A nanobody against a DUF4351 domain-containing protein, mutation by mutation

The target is a DUF4351 domain-containing protein from a Planctomycetaceae bacterium, and the binder is a nanobody; residues in each are numbered sequentially along the chain shown.

Target sequence: MRESVTYQAILEEGREEGGIRELHRMILRQGRVRFGEADEAVRQQIEAIRDIDRLEDLTERLVIVSSWDELMA

Starting nanobody, the first reference: QVQLVESGGGLVQAGGSLRLSCAASGITSFIRVIGWYRQAPGKERELVAGIRLADGSTYYADSVKGRFTISRDNAKNTVYLQMNSLKPEDTAVYYCAALSFPRGPEYYWGQGTQVTVSS

Predicted complex (target, then binder):
């Protein structure tokens, strides 16, 4: 049933959205501890990223880089 | 579930060396980054050195560059922090932490090992 498949796709999107938002929050929180508060431009760059693989890469690199500029390069 | 156990801390004179070990056990196949952190009394915990396991890239805080080296032994699931030319300001509890992704990014922390550098 097409409506049933569409409903399940919407639920799965909601789960992915939750994961994306959690990764955004973690990056911003951990970066604040390491580099200080992100300015609005950096915050917007991070929050615009929706590719989970890219966000996980950023989360890993947070331990390796020395600044917001280096993280976002 | 990841368990981390630090070892190698102790009392050493300034100019001396110590090698810290961080042994990981449990579900270790999802660990992607290991870092060494330290916390001196009255100070915030700070990242001292880190290693990304996928490509071996490393980070060192400016205060330890050239003196500390992070490395790993894949056969033992162990990461090391070689600390040379130790200074009294290196005195702290040293913690290892692992970033693991099986249910989203989570940090796991060891219990810490005391390093005391006397003048």
């Amino acid at each position: 049933m097409r409506e049933s498949v569409t409903y399940q796709a919407i639920l799965e999107e909601g789960r992915e959205e939750g994961g994306i938002r959690e990764l955004h929050r973690m990056i911003l929180r951990q970066g604040r501890v390491r580099f200080g508060e992100a300015d609005e431009a950096v915050r917007q760059q991070i929050e615009a990223i929706r590719d989970i693989d890219r966000l996980e890469d950023l989360t890993e690199r947070l331990v390796i880089v020395s600044s917001w500029d280096e993280l976002m390069a | 579930q990841v368990q981390l156990v630090e070892s190698g801390g102790g009392l050493v004179q300034a100019g001396g060396s110590l090698r810290l070990s961080c042994a990981a056990s449990g579900i270790t196949s999802f660990i992607r980054v290991i870092g060494w952190y330290r916390q001196a009394p009255g100070k915030e915990r700070e990242l001292v050195a880190g290693i990304r396991l996928a490509d071996g890239s490393t980070y060192y805080a400016d205060s330890v560059k050239g003196r500390f080296t992070i490395s790993r032994d894949n056969a033992k699931n162990t990461v090391y922090l070689q600390m040379n030319s130790l200074k009294p300001e290196d005195t702290a509890v040293y913690y290892c932490a692992a970033l693991s992704f099986p249910r989203g990014p989570e940090y796991y922390w060891g219990q810490g090992t005391q390093v005391t550098v006397s003048s």

Every structure and every verdict on binding here was computed; none was measured in an assay.

The first mutant carried two mutations in CDR3 of the binder, F101Y and Y107I. In the reference, F101 lay against the target's E56, T59 and E60, while Y107 packed on M26 and Q30. The F101Y, Y107I variant was predicted to be much the weaker binder toward the target, so the reference stood. The model gave no pose it could trust, leaving the new contacts unknown. Isoleucine lacks the aromatic ring of Y107, which may have cost packing, but the two mutations cannot be separated.

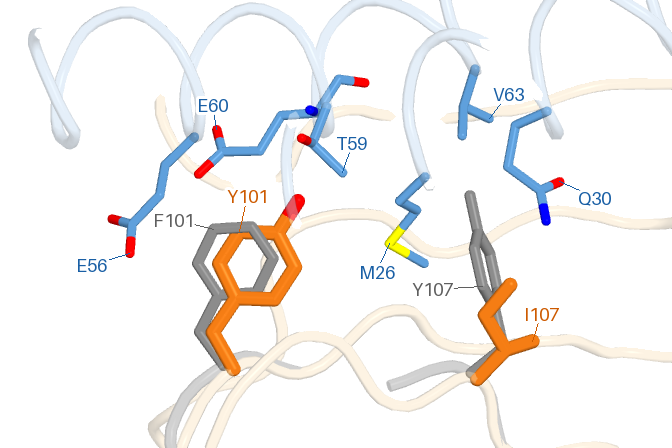
Close-up of F101Y and Y107I on the earlier design's pose, old side chains gray, new ones orange and target residues M26, Q30, E56, T59, E60 and V63 blue. Dashes in these pictures mark polar contacts in a single prediction; the text goes by what most predictions agree on, which may be fewer bonds.

Next came Y107R alone, at the same CDR3 tyrosine over the target's M26 and Q30. If I had to sum up Y107R in a word, it would be worse, and by a large predicted margin; the reference was kept. No reliable placement emerged for R107. The likely reason is that arginine put a charge where an aromatic ring had rested on the nonpolar M26.

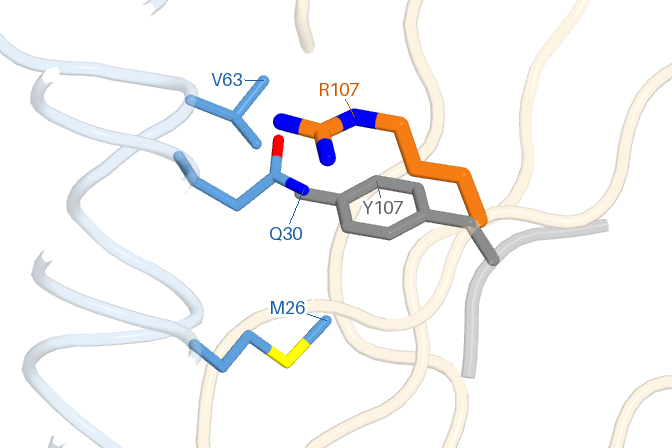
Close-up of Y107R on the earlier design's pose, with target residues M26, Q30 and V63.

The third mutant was Y59P, in CDR2. Y59 had hydrogen-bonded to the target's R34 and packed on R34, I64 and V65. Following Y59P, this binder was predicted to bind the target far more weakly, and the reference did not change. The modelled complex was too uncertain to read contacts from. Proline has neither the ring nor the hydroxyl of tyrosine, so it probably could not replace that mix of packing and hydrogen bonding.

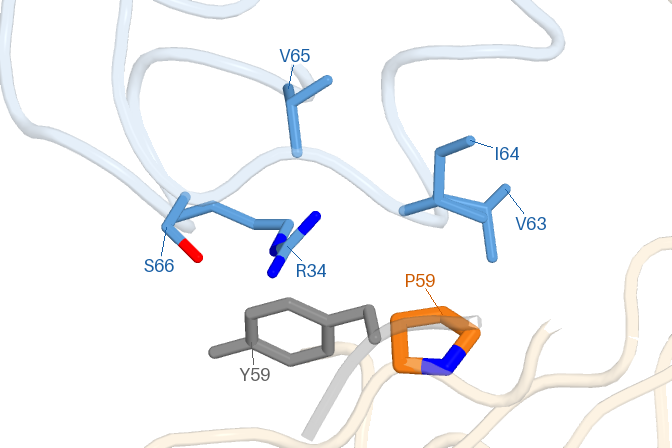
Close-up of Y59P, with target residues R34, V63, I64, V65 and S66.

R52W also fell in CDR2. R52 had formed salt bridges with the target's D57 and E60 and packed on E60 and I64. R52W was a predicted loss for binding, a plain one, and was not carried forward. Where W52 would sit could not be said with confidence. Tryptophan is large and aromatic but uncharged, so it presumably left the two acidic residues without their partner.

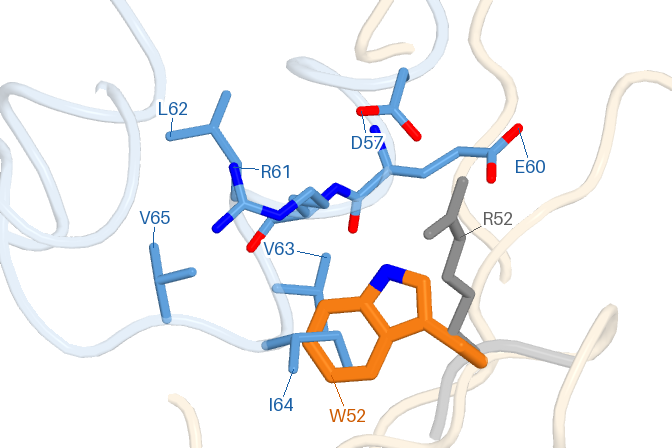
Close-up of R52W on the earlier design's pose, with target residues D57, E60, R61, L62, V63, I64 and V65.

The next mutant changed three loops at once: R32L in CDR1, Y59V in CDR2 and F101H in CDR3. R32 had made salt bridges with the target's E56 and E60, Y59 had bonded to R34 and packed on R34, I64 and V65, and F101 had covered E56, T59 and E60. The triple variant was predicted to be by far the weaker binder toward the target, and the reference stayed. Again the pose was not dependable. Leucine and valine gave up a charge and a hydrogen-bonding group respectively, which may have contributed, but no single mutation can be blamed.

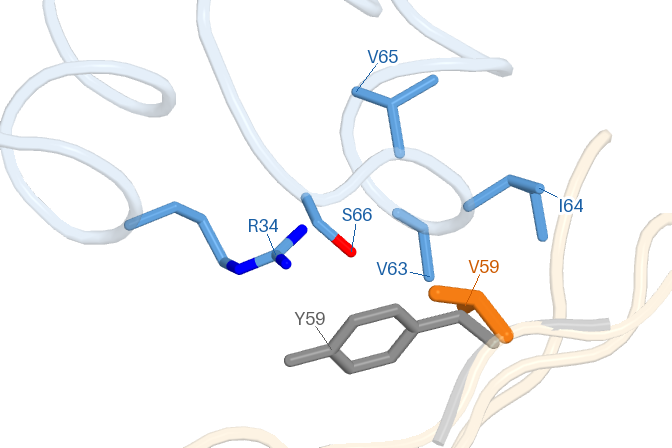
Close-up of Y59V on the earlier design's pose, with target residues R34, V63, I64, V65 and S66.

E106Y came next, in CDR3. E106 had no lasting contact with the target. If I had to sum up E106Y in a word, it would be better, on the prediction, and it was carried forward as the new reference. Y106 now packed on the target's E22, L23 and M26. Elsewhere F101 gave up its contact with E60, and P105 its contacts with L23 and M26. The gain probably came from replacing a negative charge near acidic E22 with an aromatic ring that could also cover the nonpolar L23 and M26.

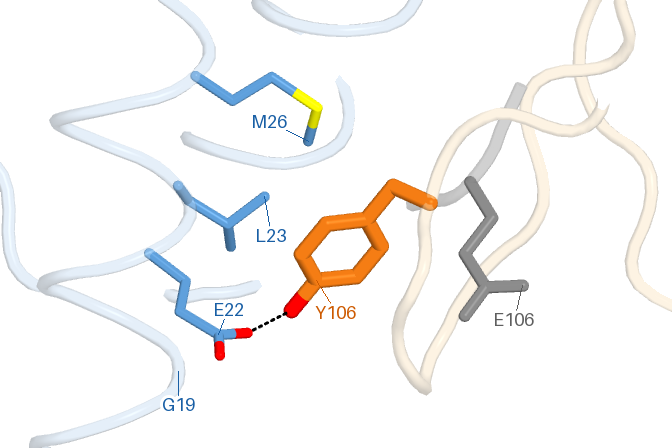
Close-up of E106Y, with target residues G19, E22, L23 and M26.

On that background, A54S and T58Y were made together in CDR2. A54 had no steady contact with the target, and T58 only grazed I64. Following A54S and T58Y, this binder was predicted to bind the target more strongly, and both mutations joined the reference. The contacts changed little: S54 came just within reach of E60, and Y58 still only grazed I64. They do not really explain the gain, and it cannot be divided between the two.

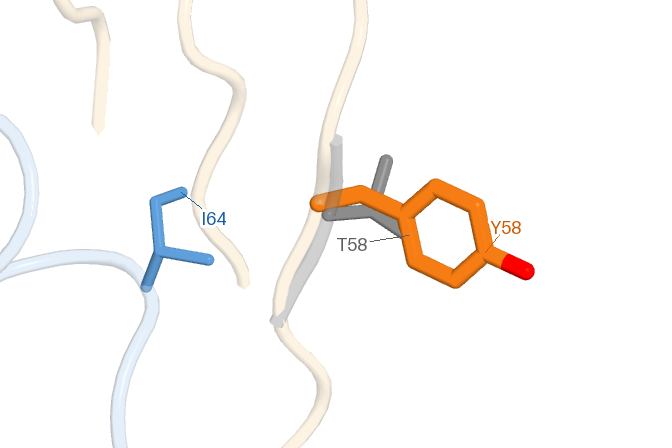
Close-up of T58Y, with target residue I64.

The following mutant paired G50Y in CDR2 with Y106H in CDR3. G50 had brushed the target's V63 and I64, and Y106 packed on E22, L23 and M26. The pair was a predicted loss for binding, a plain one, so the reference remained. The binder shifted on the target. Y50 packed on V63, but H106 lost its steady contacts, V33 left E60, and L47 left R34 and V63. New contacts from R52 to R61, L99 to V63 and P102 to E56 evidently did not compensate. A bulky side chain in place of glycine may have forced the shift, though Y106H could have contributed.

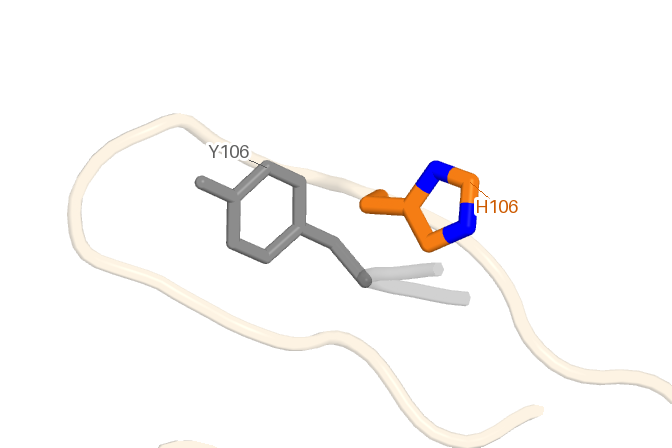
Close-up of Y106H, with the old binder laid onto the new pose and no target residue close enough to be drawn.

Three mutations followed together: R32E in CDR1, and I51F and Y58N in CDR2. R32 packed on the target's E60, while I51 and Y58 each made slight contact with I64. The triple variant was predicted to be a far weaker binder toward the target, and the reference was retained. No trustworthy pose came back. R32E put a negative charge near acidic E60, where repulsion is likely, but the other two mutations may also have done harm.

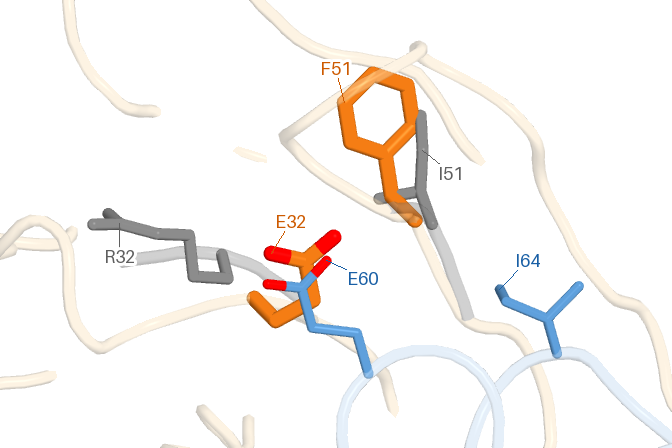
Close-up of R32E and I51F on the earlier design's pose, with target residues E60 and I64.

Next were Y58T in CDR2, restoring the original residue, and P102F in CDR3. Y58 grazed the target's I64, and P102 grazed E56. If I had to sum up Y58T with P102F in a word, it would be neutral, by prediction, and neither was carried forward. T58 still grazed I64, and F102 had no steady contact. P105 regained L23 and M26, while F101 lost L23 and Y106 lost E22 and M26. That exchange may be why the result was level.

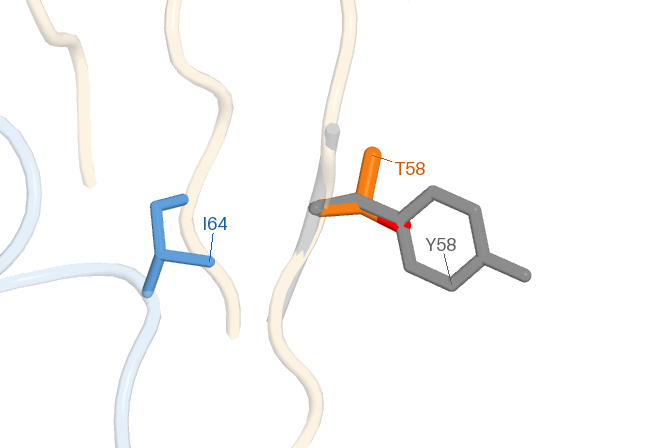
Close-up of Y58T, with target residue I64.

V33M in CDR1 was then combined with S54H in CDR2. V33 packed on the target's E60 and V63, and S54 sat at the edge of E60. Following V33M and S54H, this binder was predicted to bind the target far more weakly, and the reference held. The arrangement of the complex was left unresolved. Both new side chains are larger than the old ones and may have fitted poorly, but the pair does not show which mattered.

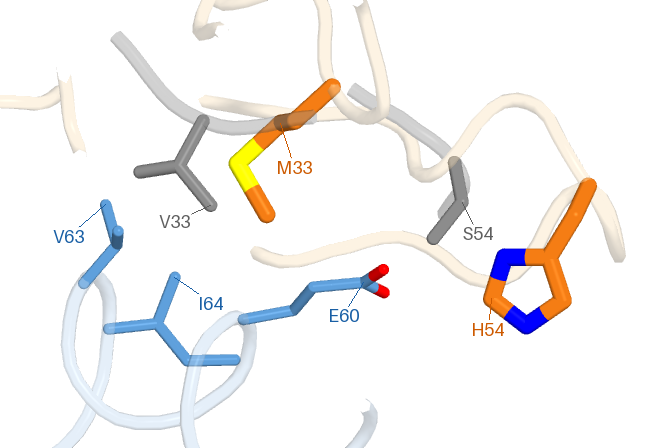
Close-up of V33M and S54H, with target residues E60, V63 and I64.

R52V returned to the CDR2 arginine that bridged to the target's D57 and E60 and packed on E60 and I64. R52V was a large predicted loss for binding, and the reference was unchanged. V52 still packed on E60 and I64, but the salt bridges were gone, and so was the hydrogen bond from Y59 to R34. Since the packing survived, the missing positive charge is the likeliest cause.

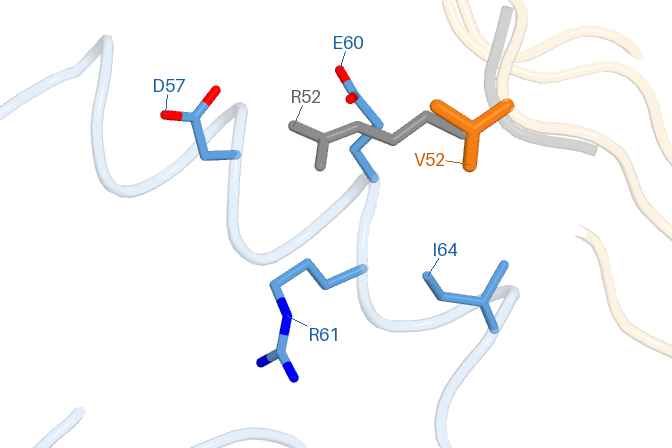
Close-up of R52V, with target residues D57, E60, R61 and I64.

F101N tested CDR3 on its own. F101 now packed on the target's L23, E56 and T59. The F101N variant was predicted to be neither a stronger nor a weaker binder toward the target, and the reference kept its phenylalanine. N101 packed on E56 and hydrogen-bonded to T59 and E60. P105 gained M26 and T59, while Y106 lost E22 and M26. Polar bonds probably made up for the lost aromatic packing.

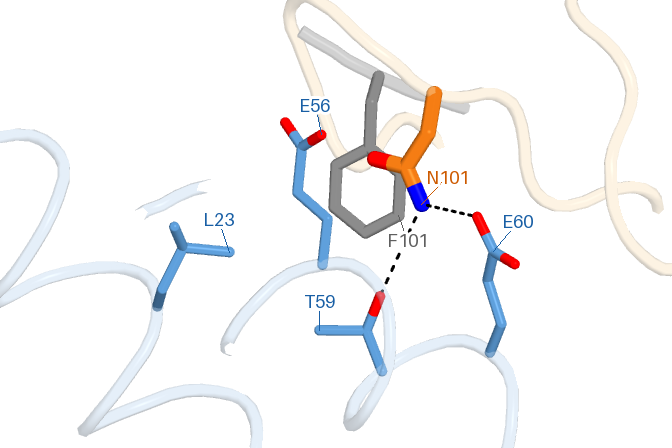
Close-up of F101N, with target residues L23, E56, T59 and E60.

The next mutant held G50L and S57V in CDR2 and Y106F in CDR3. G50 touched the target's V63 and I64 lightly, S57 touched I64 lightly, and Y106 packed on E22, L23 and M26. If I had to sum up the three in a word, it would be worse, by a wide predicted margin, and none was kept. The model was unsure of the pose. Leucine is much bulkier than glycine and may have crowded the interface, but the three cannot be told apart.

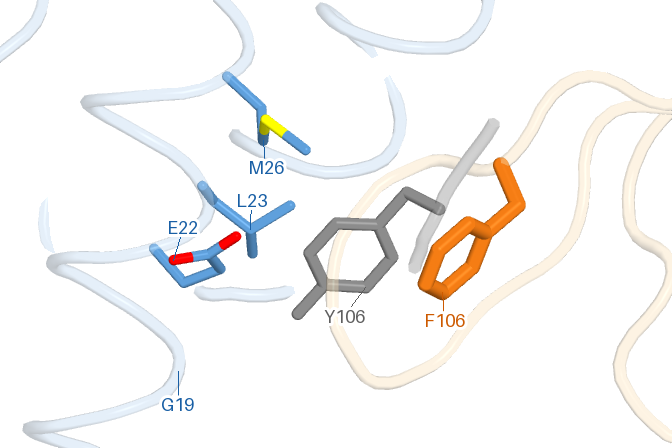
Close-up of Y106F, with target residues G19, E22, L23 and M26.

V33T and I34V in CDR1 were then joined by P102F in CDR3. V33 packed on the target's E60 and V63, I34 had no steady contact, and P102 grazed E56. Following these three mutations, this binder was predicted to bind the target more strongly, and all three entered the reference. T33 kept both of V33's contacts, V34 just reached V63, and F102 had no steady contact. P105 gained E22, L23 and M26, although Y59 lost its hydrogen bond to R34, F101 lost L23 and Y106 lost E22. The renewed packing by P105 may have helped, but the credit belongs to the set.

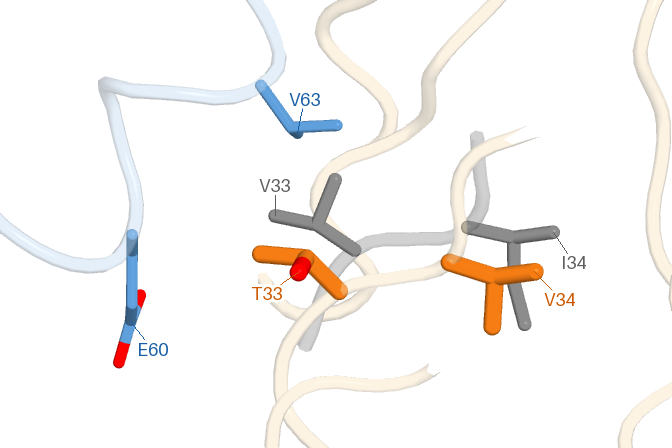
Close-up of V33T and I34V, with target residues E60 and V63.

Y58W in CDR2 and F102S in CDR3 came next. Y58 barely met the target's I64, and F102 had no steady contact. The pair was predicted to be binding-neutral, and the reference stayed as it was. W58 met I64 no more closely, and S102 was still without a steady partner. With so little contact at either position, a level result is unsurprising.

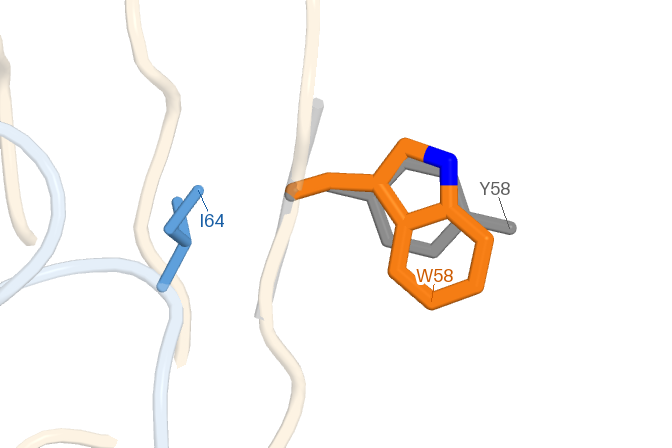
Close-up of Y58W, with target residue I64.

R52F was another replacement of the CDR2 arginine, which still bridged to the target's D57 and E60 and packed on E60 and I64. The R52F variant was predicted to be a far weaker binder toward the target, and the reference stood. No firm pose was obtained for F52. Like tryptophan and valine before it, phenylalanine carries no positive charge to offer the acidic pair, which is the probable reason.

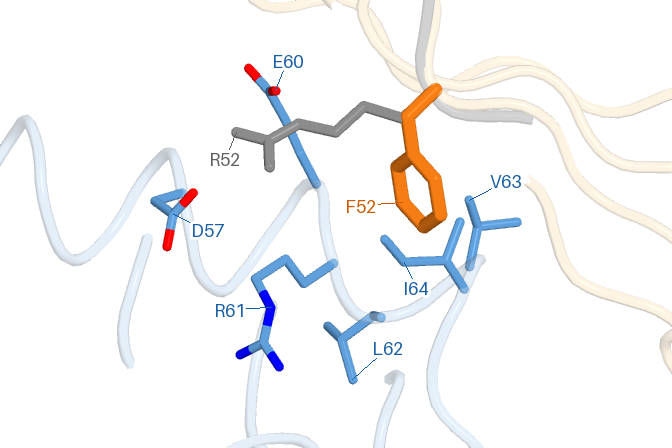
Close-up of R52F on the earlier design's pose, with target residues D57, E60, R61, L62, V63 and I64.

Another triple mutant combined I51Y in CDR2 with P105K and Y107W in CDR3. I51 brushed the target's V63, P105 packed on E22, L23 and M26, and Y107 packed on M26 and Q30. If I had to sum up the three in a word, it would be worse, again by a large predicted margin, and the reference was kept. The new contacts could not be determined. Lysine may have placed its charge poorly against L23 and M26, but the other two mutations could be equally to blame.

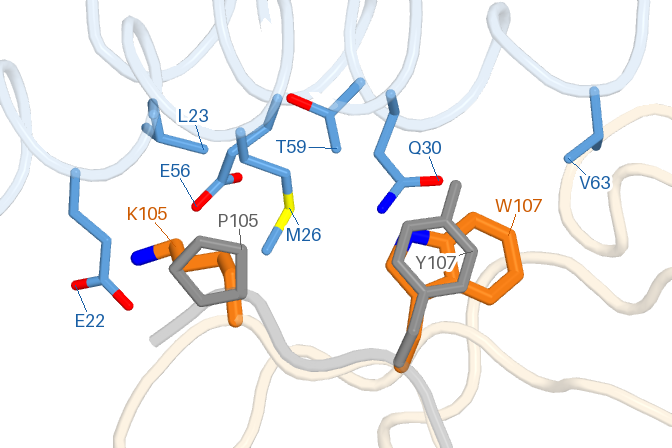
Close-up of P105K and Y107W, with target residues E22, L23, M26, Q30, E56, T59 and V63.

The last mutant brought together T33I in CDR1 with F102Y and Y107F in CDR3. T33 packed on the target's E60 and V63, F102 had no steady contact, and Y107 packed on M26 and Q30. Following these mutations, this binder was predicted to bind the target far more weakly, and the reference was not replaced. Yet contacts were added: I33 reached I64, F107 reached V63, R32 bridged to E56 and Y59 bonded to R34. Y102 still had no steady contact. The contacts do not explain this loss.

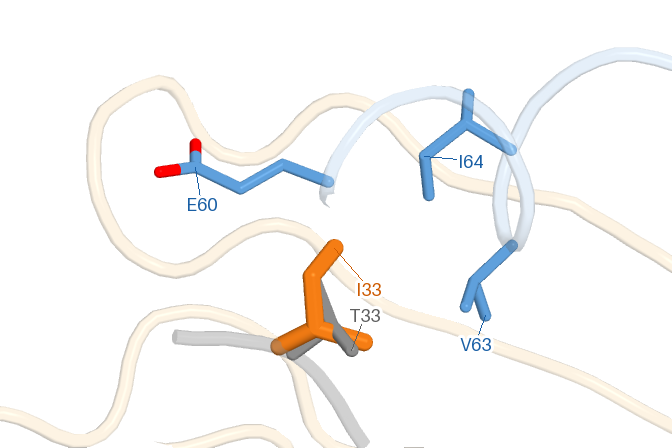
Close-up of T33I, with target residues E60, V63 and I64.

The best design was therefore the reference set by V33T, I34V and P102F, which also carried E106Y, A54S and T58Y. It was predicted to bind far more strongly than the starting nanobody.

Final nanobody: QVQLVESGGGLVQAGGSLRLSCAASGITSFIRTVGWYRQAPGKERELVAGIRLSDGSYYYADSVKGRFTISRDNAKNTVYLQMNSLKPEDTAVYYCAALSFFRGPYYYWGQGTQVTVSS

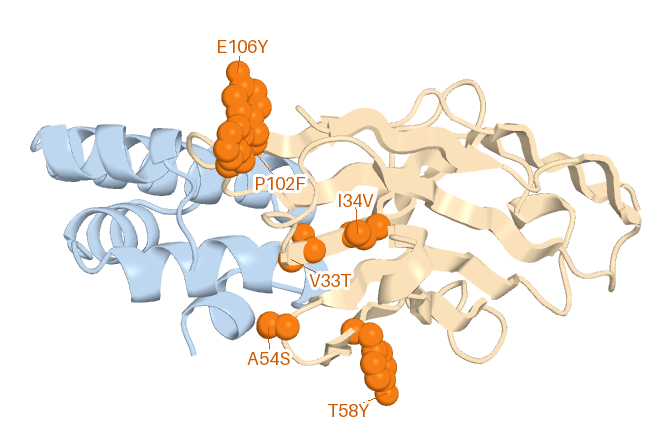
The whole final complex, target pale blue and binder pale orange, with the side chains that differ from the start shown as orange spheres.

What the predictions favor, for this target, is a binder that pairs positive charge with its acidic helix residues and lays compact or aromatic side chains on its nonpolar ones. The clearest case is position 52 of the binder, which wants arginine facing D57 and E60: tryptophan, valine and phenylalanine each lost on their own, and valine did so while still packing. R32, beside E60, is probably best kept positive too, though its replacements were only tried in company.

Position 107 wants tyrosine over M26 and Q30. Arginine failed there alone, and isoleucine, tryptophan and phenylalanine failed in combinations. Position 59 also favors tyrosine, against R34 and I64; proline failed alone and valine in a group. At 106, tyrosine beat glutamate outright, while histidine and phenylalanine appeared only in losing combinations. P105, set against E22, L23 and M26, is best left alone, since lysine there was part of a large loss.

Position 101 is more forgiving, as phenylalanine and asparagine were predicted to do equally well. At 33, small threonine served well within a winning set, whereas methionine and isoleucine came in losing ones. Positions 58 and 102 touch the target little and tolerated several changes. The things to avoid are uncharged residues at 52, a charge at 107 and, more tentatively, bulk in place of G50. A longer list of contacts is no guarantee either, as the last mutant showed.